The starting design is a nanobody modelled against an AAA+ ATPase domain-containing protein from Lactobacillus. All three of its CDRs, helped by a few framework residues, settle against target loops and the helices beside them. The structures and outcomes here are computed, with no affinity measurement behind them. Residues are numbered sequentially along each chain, not by an antibody scheme.

Target: MKDVKVAAALSIKTYPDTCSIHKTCHLMGIDGKDPICPKCEQEKIEQEKVANVEKFKEKNIRGVLRRSSLVDDKDTFKCNFDSYNTQNGTIEAQIKQKARSIAGEYYLHPEKEFNSVLYGTPGTGKTHLSMAILKAVNENADPAQKCLFMNVESLFGKIKASFENPNSWWTVENVKDLFESVDLLVLDDLGTESAMRRQGDEASNFVQETLKEILDKQRRVIITTNLNSDQLNRVYNPKVVSRILRGSSGHVIDFSDVKDKRVLGF

Starting binder: EVQLVESGGGLVQPGGSLRLSCAASDYTYSIIIMGWYRQAPGKGREFVAAISSVGIANYADSVKGRFTISRDNSKNTVYLQMNSLRAEDTAVYYCAADLNVSSGYSYWGQGTQVTVSS

Predicted complex (target, then binder):
């Protein structure tokens, strides 16, 4: 913030000339400096204050999305609604519009706690639209919201690595604290078939307890999964499934009839 | 590639203080976690402290209350304020970083020596 206060040793002079914008406002100045309009200067100070608040929000709140998210592919950060290509009258267009509606509900109602589930065939745009929702909230929420994206396989890979090597930041408690500290969370690619069966019963039990604890602490979660409802109930115990589906009535998007977009180069 | 450069090591008497810094020099990726590990002669590498980009910190029990980790995201720099230093804190201190894209491993600096002796 620029300090416009003049030291007591300086003499301030009012000129007969007026401001070209504030035509009733006489210019003021000190020796050796160009005269200024007091109203223009006040407006400039107000604009600088607004700009500084916006820089703080961008750096410390909106920047969380790119700084603290964990993706398996950096191109995920490029995804938005405009880059999800659709033709009018298609299922993809309906899915995109539903995703926009969910995004609006998250950023217009920051106190509303509900999960969303994007499920269906791999390569159909679930991850793309989950990031698009997250970005729309990140850009449009007032007050600003902290948004976080977490690829589930990558996350649990970090947590498991911390058990067998030198301790690390990736403890269950730190991850829970991180997830509780944000306003909207994407859990991407939940229930990947290989991740749930890699270490047998130990890995599956640990993942389920961790998910249960996370979903108790963060109540605004967008979940993407290749699993349908029957498969979710087979992979996870009822307490975890209940938490995944909390508040999800009207917030579920089925991608089962969408063509694989990765193959088509969209 | 991320490159990590540590500084601030040196010789200090027991009960003294040092401040370590580690700056990251690559802008291609964001760094989720920055932290410190240490290795004394003849011993394995030991976790000291780490901090996320949102300020959530984790400390080894042996340093809680004496060491403070902090981070300046605009400079991609992590700091370790080490107070009430003891002889057992003598080690090479390594900076480590985890990126926002899963690469399967942490990035490491070359290390800075901290020696606590009379």
């Amino acid at each position: 913030m620029k300090d416009v206060k003049v030291a007591a040793a300086l003499s301030i002079k009012t000129y007969p000339d007026t401001c070209s914008i504030h035509k009733t406002c006489h210019l003021m100045g000190i020796d050796g400096k160009d005269p200024i309009c007091p109203k223009c200067e006040q407006e400039k100070i107000e604009q600088e204050k607004v700009a500084n608040v916006e820089k703080f929000k961008e750096k410390n709140i909106r920047g969380v999305l790119r700084r603290s998210s964990l993706v398996d592919d950096k191109d995920t950060f490029k995804c938005n609604f405009d880059s999800y290509n659709t033709q009018n009258g298609t299922i993809e267009a309906q899915i995109k519009q539903k995703a926009r509606s969910i995004a609006g509900e998250y950023y217009l109602h920051p106190e509303k706690e509900f999960n969303s589930v994007l499920y269906g065939t791999p390569g159909t745009g679930k991850t793309h639209l989950s990031m698009a929702i997250l970005k729309a909230v990140n850009e449009n929420a007032d007050p600003a919201q902290k948004c976080l994206f977490m690829n589930v396989e990558s996350l649990f890979g970090k947590i498991k690595a911390s058990f067998e090597n030198p301790n690390s930041w990736w403890t269950v408690e730190n991850v829970k604290d991180l997830f509780e500290s944000v306003d909207l969370l994407v859990l991407d690619d939940l229930g990947t078939e290989s991740a749930m069966r890699r270490q047998g019963d130990e890995a599956s039990n640990f993942v389920q307890e961790t998910l249960k604890e996370i979903l108790d602490k963060q109540r605004r979660v967008i979940i993407t999964t290749n699993l349908n409802s029957d498969q979710l109930n087979r992979v996870y115990n009822p307490k975890v499934v209940s938490r995944i589906l909390r508040g999800s009535s009207g917030h579920v998007i089925d991608f089962s009839d969408v063509k694989d977009k990765r193959v088509l180069g969209f | 590639e991320v490159q990590l450069v540590e500084s601030g090591g040196g010789l200090v008497q027991p009960g003294g203080s040092l401040r370590l810094s580690c700056a990251a020099s690559d802008y291609t990726y964001s760094i989720i976690i920055m932290g410190w590990y240490r290795q004394a002669p003849g011993k394995g590498r030991e976790f000291v402290a780490a901090i996320s980009s949102v300020g959530i910190a984790n400390y080894a029990d042996s340093v809680k209350g004496r060491f403070t980790i902090s981070r300046d995201n605009s400079k991609n720099t992590v700091y370790l304020q080490m107070n009430s230093l003891r002889a057992e804190d003598t080690a090479v201190y390594y900076c480590a970083a985890d990126l926002n894209v899963s690469s399967g491993y942490s990035y490491w600096g070359q290390g800075t020596q901290v020696t606590v002796s009379s």

The binder's CDR1 and CDR3 meet the target stretch from R66 to F77, and CDR3 also reaches the target's K158. Binder residues I33, A50, S52 and I56 gather around the target's W169. Each variant is built on the reference, the best design so far, and compared with it. Every change is in the binder.

N100Y replaces a CDR3 asparagine that hydrogen-bonds to the backbone of target R66, pairs main chains with V71 and rests against F77. Against the reference, it is predicted to leave a much poorer binder. No reliable pose emerges. Tyrosine is probably too long for a site where a compact amide reaches the target backbone.

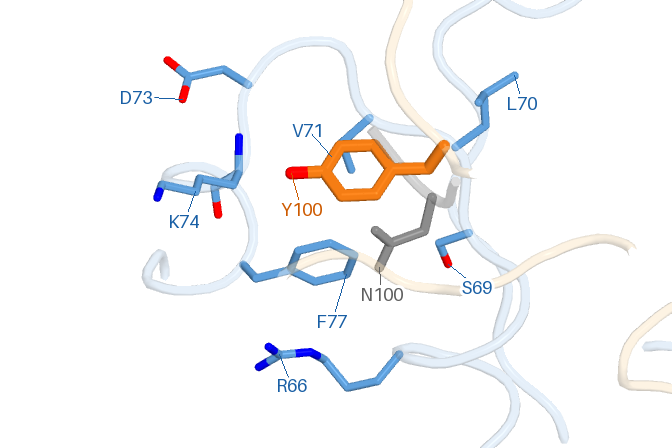
N100Y near target R66, V71 and F77, with the old side chain gray, the new one orange and target residues blue. In every panel, a dashed line is a polar contact in that particular model; the text goes by what most predictions agree on, which may be fewer bonds.

N58Y changes a CDR2 residue that hydrogen-bonds to the backbone of target S168. When tyrosine goes in, predicted affinity falls steeply. The complex cannot be modelled with confidence, perhaps because a large ring cannot reproduce that short polar link.

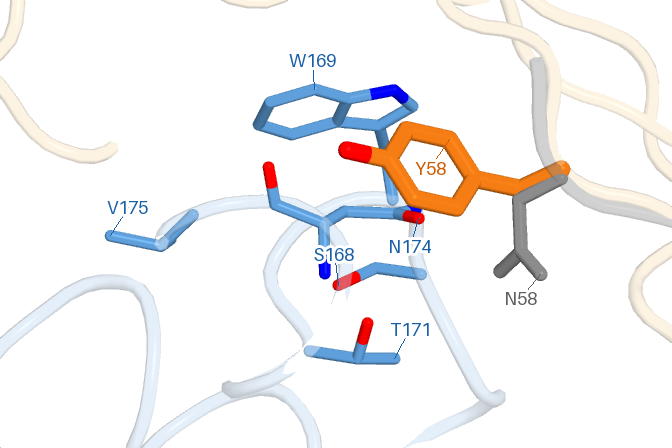
N58Y, overlaid on the reference pose, near target S168, W169 and T171.

I33F alters a CDR1 side chain lying against target W169 and W170. This change greatly impairs computed binding. The binder finds no dependable placement, which suggests that the tryptophans suit a branched aliphatic group better than a broad, rigid ring.

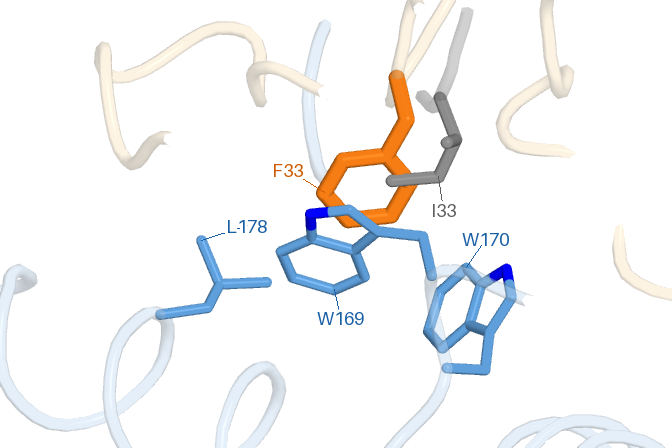
I33F beside target W169 and W170.

V54Y enlarges a CDR2 residue that touches target V64 and L178. The variant is predicted to be far looser than the reference. Its pose is uncertain, but crowding between these helical residues is a plausible cause.

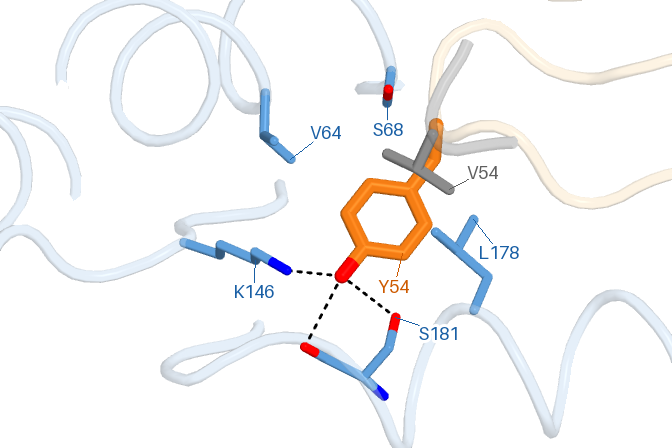
V54Y near target V64, S68 and L178.

I32N puts an amide in CDR1 where isoleucine contacts target S68, L70 and W170. Here we see much tighter predicted binding, and the variant becomes the reference. N32 still touches S68 and W170 and adds hydrogen bonds to the backbones of S68 and S69, while binder S30 comes against target R66. A polar residue probably suits this stretch of backbone better than a hydrocarbon that covers it without bonding.

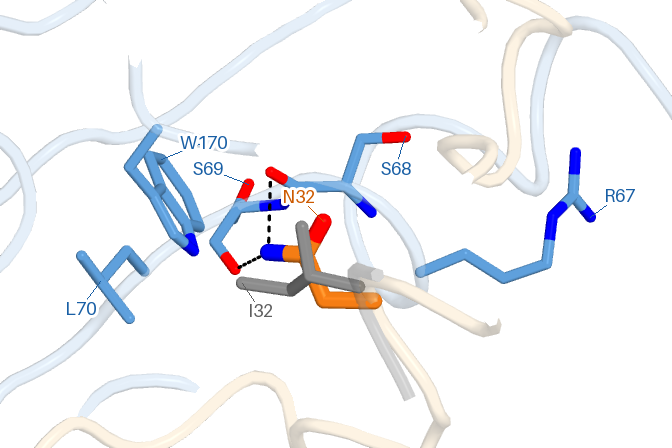
I32N among target S68, S69, L70 and W170.

D98E/S102A makes two changes in CDR3. In the reference, D98 forms a salt bridge with target K158, while S102 touches L70 and S154, hydrogen-bonds to S154 and pairs main chains with V71. With this pair, computed affinity rises, and both changes are carried forward. E98 keeps the salt bridge and also hydrogen-bonds to W170, whereas A102 gives up only the hydrogen bond to S154. Elsewhere, binder Y29 leaves target K74 and binder N32 leaves W170. Glutamate's reach may help, but this variant cannot divide the credit.

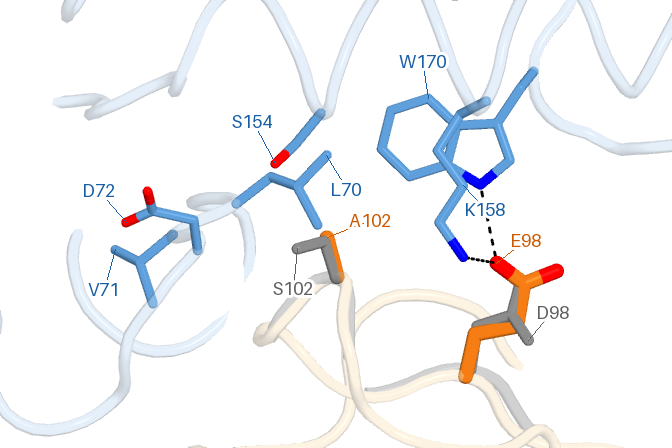
D98E and S102A with target L70, V71, S154, K158 and W170.

V101E places a charge in CDR3 where valine lies against target V71 and K74. It is predicted to leave a much poorer binder than the reference. E101 gains a salt bridge with K74 but loses V71. Binder N32 also loses its bond to S69, and A102 its contact with L70. The ion pair apparently cannot repay the lost nonpolar fit, and the target's nearby D72 and D73 may make an acid unwelcome.

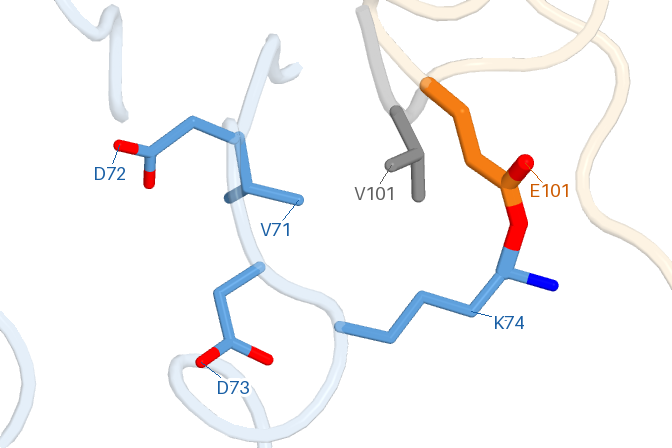
V101E beside target V71, D72, D73 and K74.

I56L reshapes a CDR2 residue that touches target W169, N174, D177 and L178 and hydrogen-bonds to W169 through its backbone. With leucine in place, predicted affinity holds about level, and the reference keeps I56. L56 retains everything but the N174 contact, and binder Y29 regains K74. Either aliphatic isomer seems able to cover this surface.

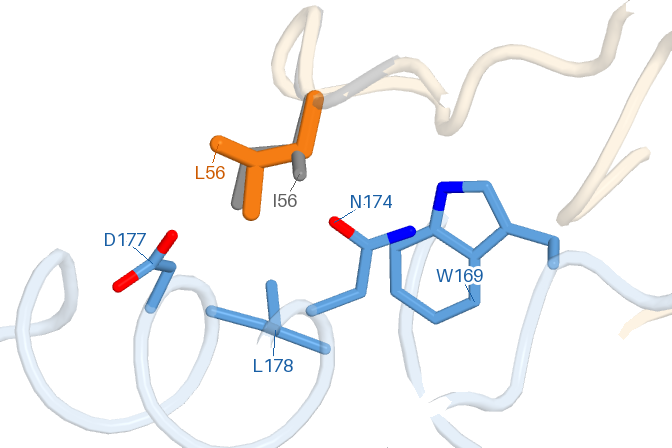
I56L with target W169, N174, D177 and L178.

S103T adds a methyl group to a CDR3 residue that only grazes target D72. The change scarcely moves computed binding and is not retained. T103 makes no lasting target contact, so the position probably lies too far out to matter much.

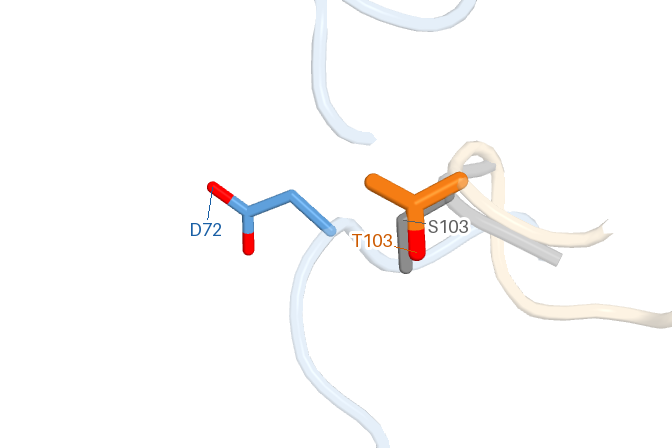
S103T near target D72.

V101Y offers a ring in place of the valine that meets target V71 and K74. This variant is predicted to be looser than the reference. Y101 keeps both contacts, and binder Y29 and S30 gain hydrogen bonds to target K74 and R66, respectively, but A102 again loses L70. Since glutamate costs that contact too, a compact valine may help seat the neighboring part of CDR3.

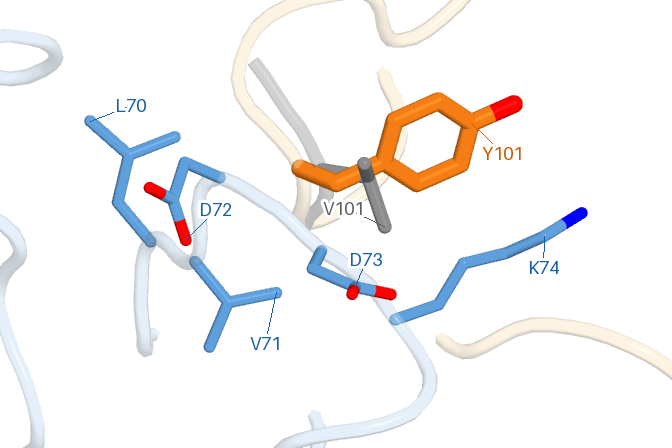
V101Y beside target L70, V71 and K74.

S52N lengthens a CDR2 side chain resting on target W169. Introducing it gives tighter predicted binding, and this variant becomes the reference. N52 touches the same tryptophan with no new hydrogen bond to the target, while binder V54 loses L178. The amide may cover the ring more fully, but the contacts do not explain the gain.

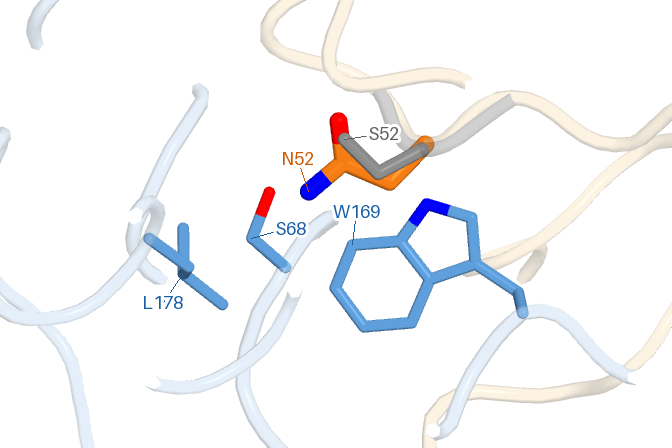
S52N with target S68, W169 and L178.

E98D restores the shorter acid where glutamate bridges to target K158 and hydrogen-bonds to W170. With aspartate back, computed affinity falls, so E98 stays. The salt bridge survives, but the bond to W170 does not. This isolates a benefit of glutamate, whose extra methylene likely helps it reach both partners in this background, although aspartate managed both in the starting design.

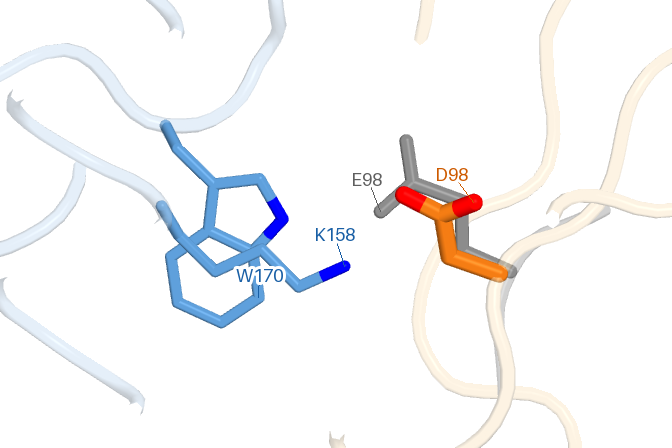
E98D with target K158 and W170.

I31W/A50V enlarges a CDR1 residue that brushes target R67 and a CDR2 residue that touches W169. Against the reference, the pair is predicted to leave a poorer binder. W31 still only brushes R67, and V50 remains on W169. Binder S30 and N32 pick up target R66 and W170, respectively, while framework F47 loses S168. Extra bulk may shift the binder's seating, though neither change can be blamed alone.

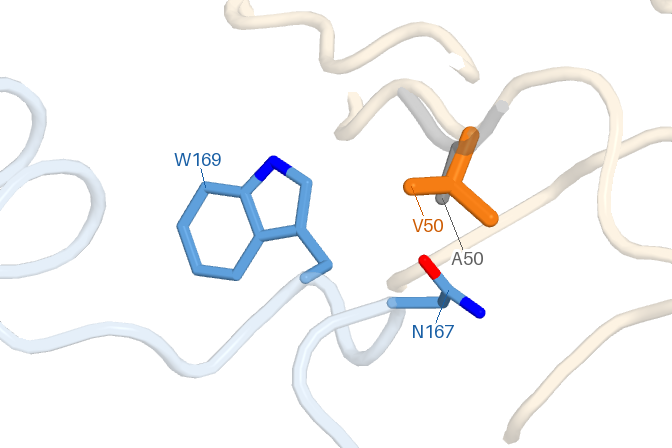
A50V near target N167 and W169.

I33S/A50G shrinks two residues that touch target W169, with I33 also meeting W170. When both go in, predicted affinity drops sharply. No trustworthy pose remains. Together they probably strip away too much of the nonpolar surface that holds the tryptophans.

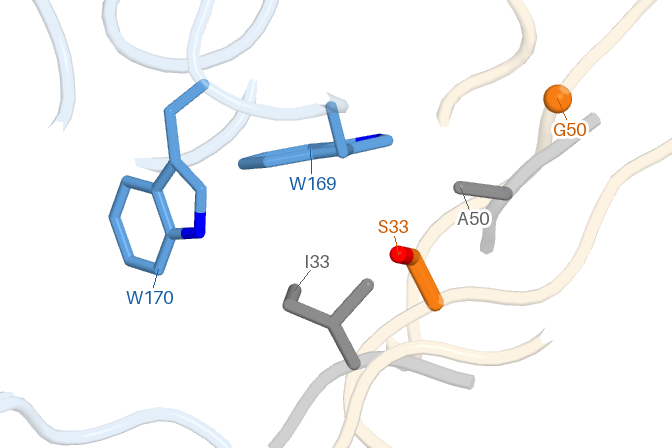
I33S and A50G beside target W169 and W170.

S53V/N58D alters two polar CDR2 residues. S53 touches target R67 and hydrogen-bonds to S68, and N58 bonds to the backbone of S168. The pair severely impairs computed binding. The binder's placement becomes uncertain. Valine has no hydroxyl and aspartate lacks the amide's hydrogen-bond donor, so either change, or both, could break a polar anchor.

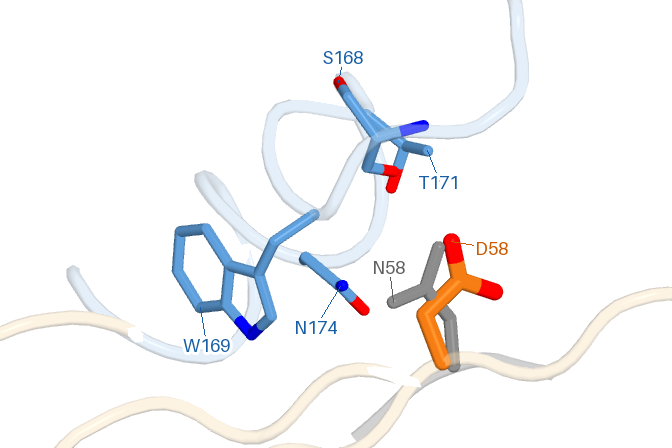
N58D, overlaid on the reference pose, near target S168, W169 and T171.

N32S shortens the CDR1 residue that touches target S68 and hydrogen-bonds to the backbones of S68 and S69. The variant is predicted to be about indistinguishable from the reference, which keeps N32. S32 only skims R67 and S68 and lacks those bonds. The earlier gain at this position may therefore owe more to removing an ill-suited isoleucine than to asparagine's hydrogen bonds.

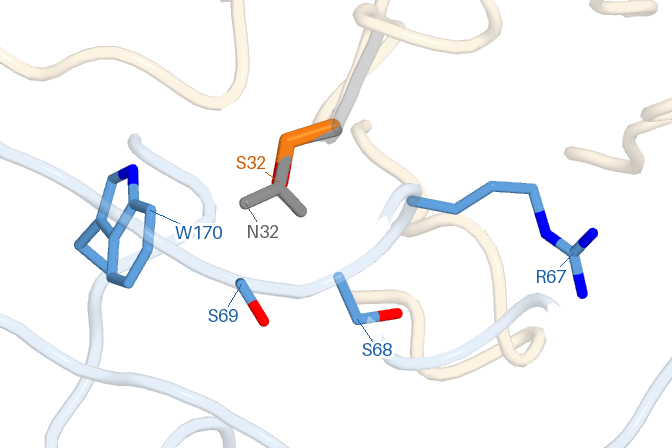
N32S near target R67, S68 and S69.

The best design overall carries I32N/S52N/D98E/S102A. It is predicted to bind far better than the starting design, with a confidently modelled interface.

Final binder: EVQLVESGGGLVQPGGSLRLSCAASDYTYSINIMGWYRQAPGKGREFVAAINSVGIANYADSVKGRFTISRDNSKNTVYLQMNSLRAEDTAVYYCAAELNVASGYSYWGQGTQVTVSS

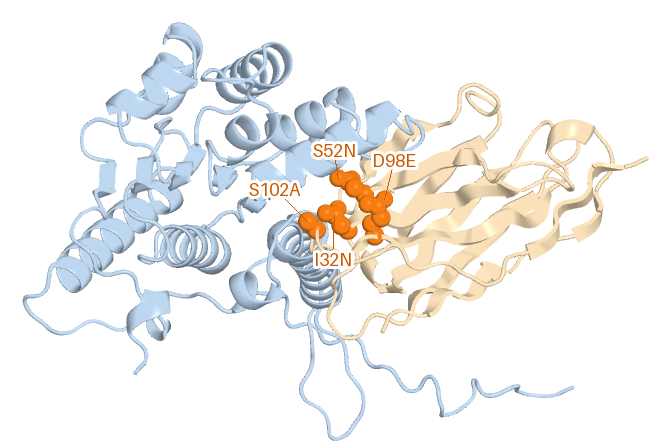
The whole final complex, with the target pale blue, the binder pale orange and the side chains that differ from the start as orange spheres.

The predictions favor a binder that fits closely around the target's W169 and W170, with isoleucine at binder position 33, alanine at 50, asparagine at 52 and either isoleucine or leucine at 56. Glutamate at 98 links target K158 and W170. Along the target stretch from R66 to V71, they favor a small polar residue at binder position 32, asparagine at 100 and valine at 101. Alanine at 102 is compatible with this fit, though its own contribution is unresolved. The binder's S53, V54 and N58 are best kept, while 103 accepts serine or threonine.

The changes to avoid are aromatic rings at 33, 54, 58, 100 and 101, an acid at 101, shrinking 33 and 50 together, enlarging 31 and 50 together, and pairing valine at 53 with aspartate at 58. In these models, a new salt bridge or hydrogen bond is no guarantee of better binding when the surrounding fit is disturbed.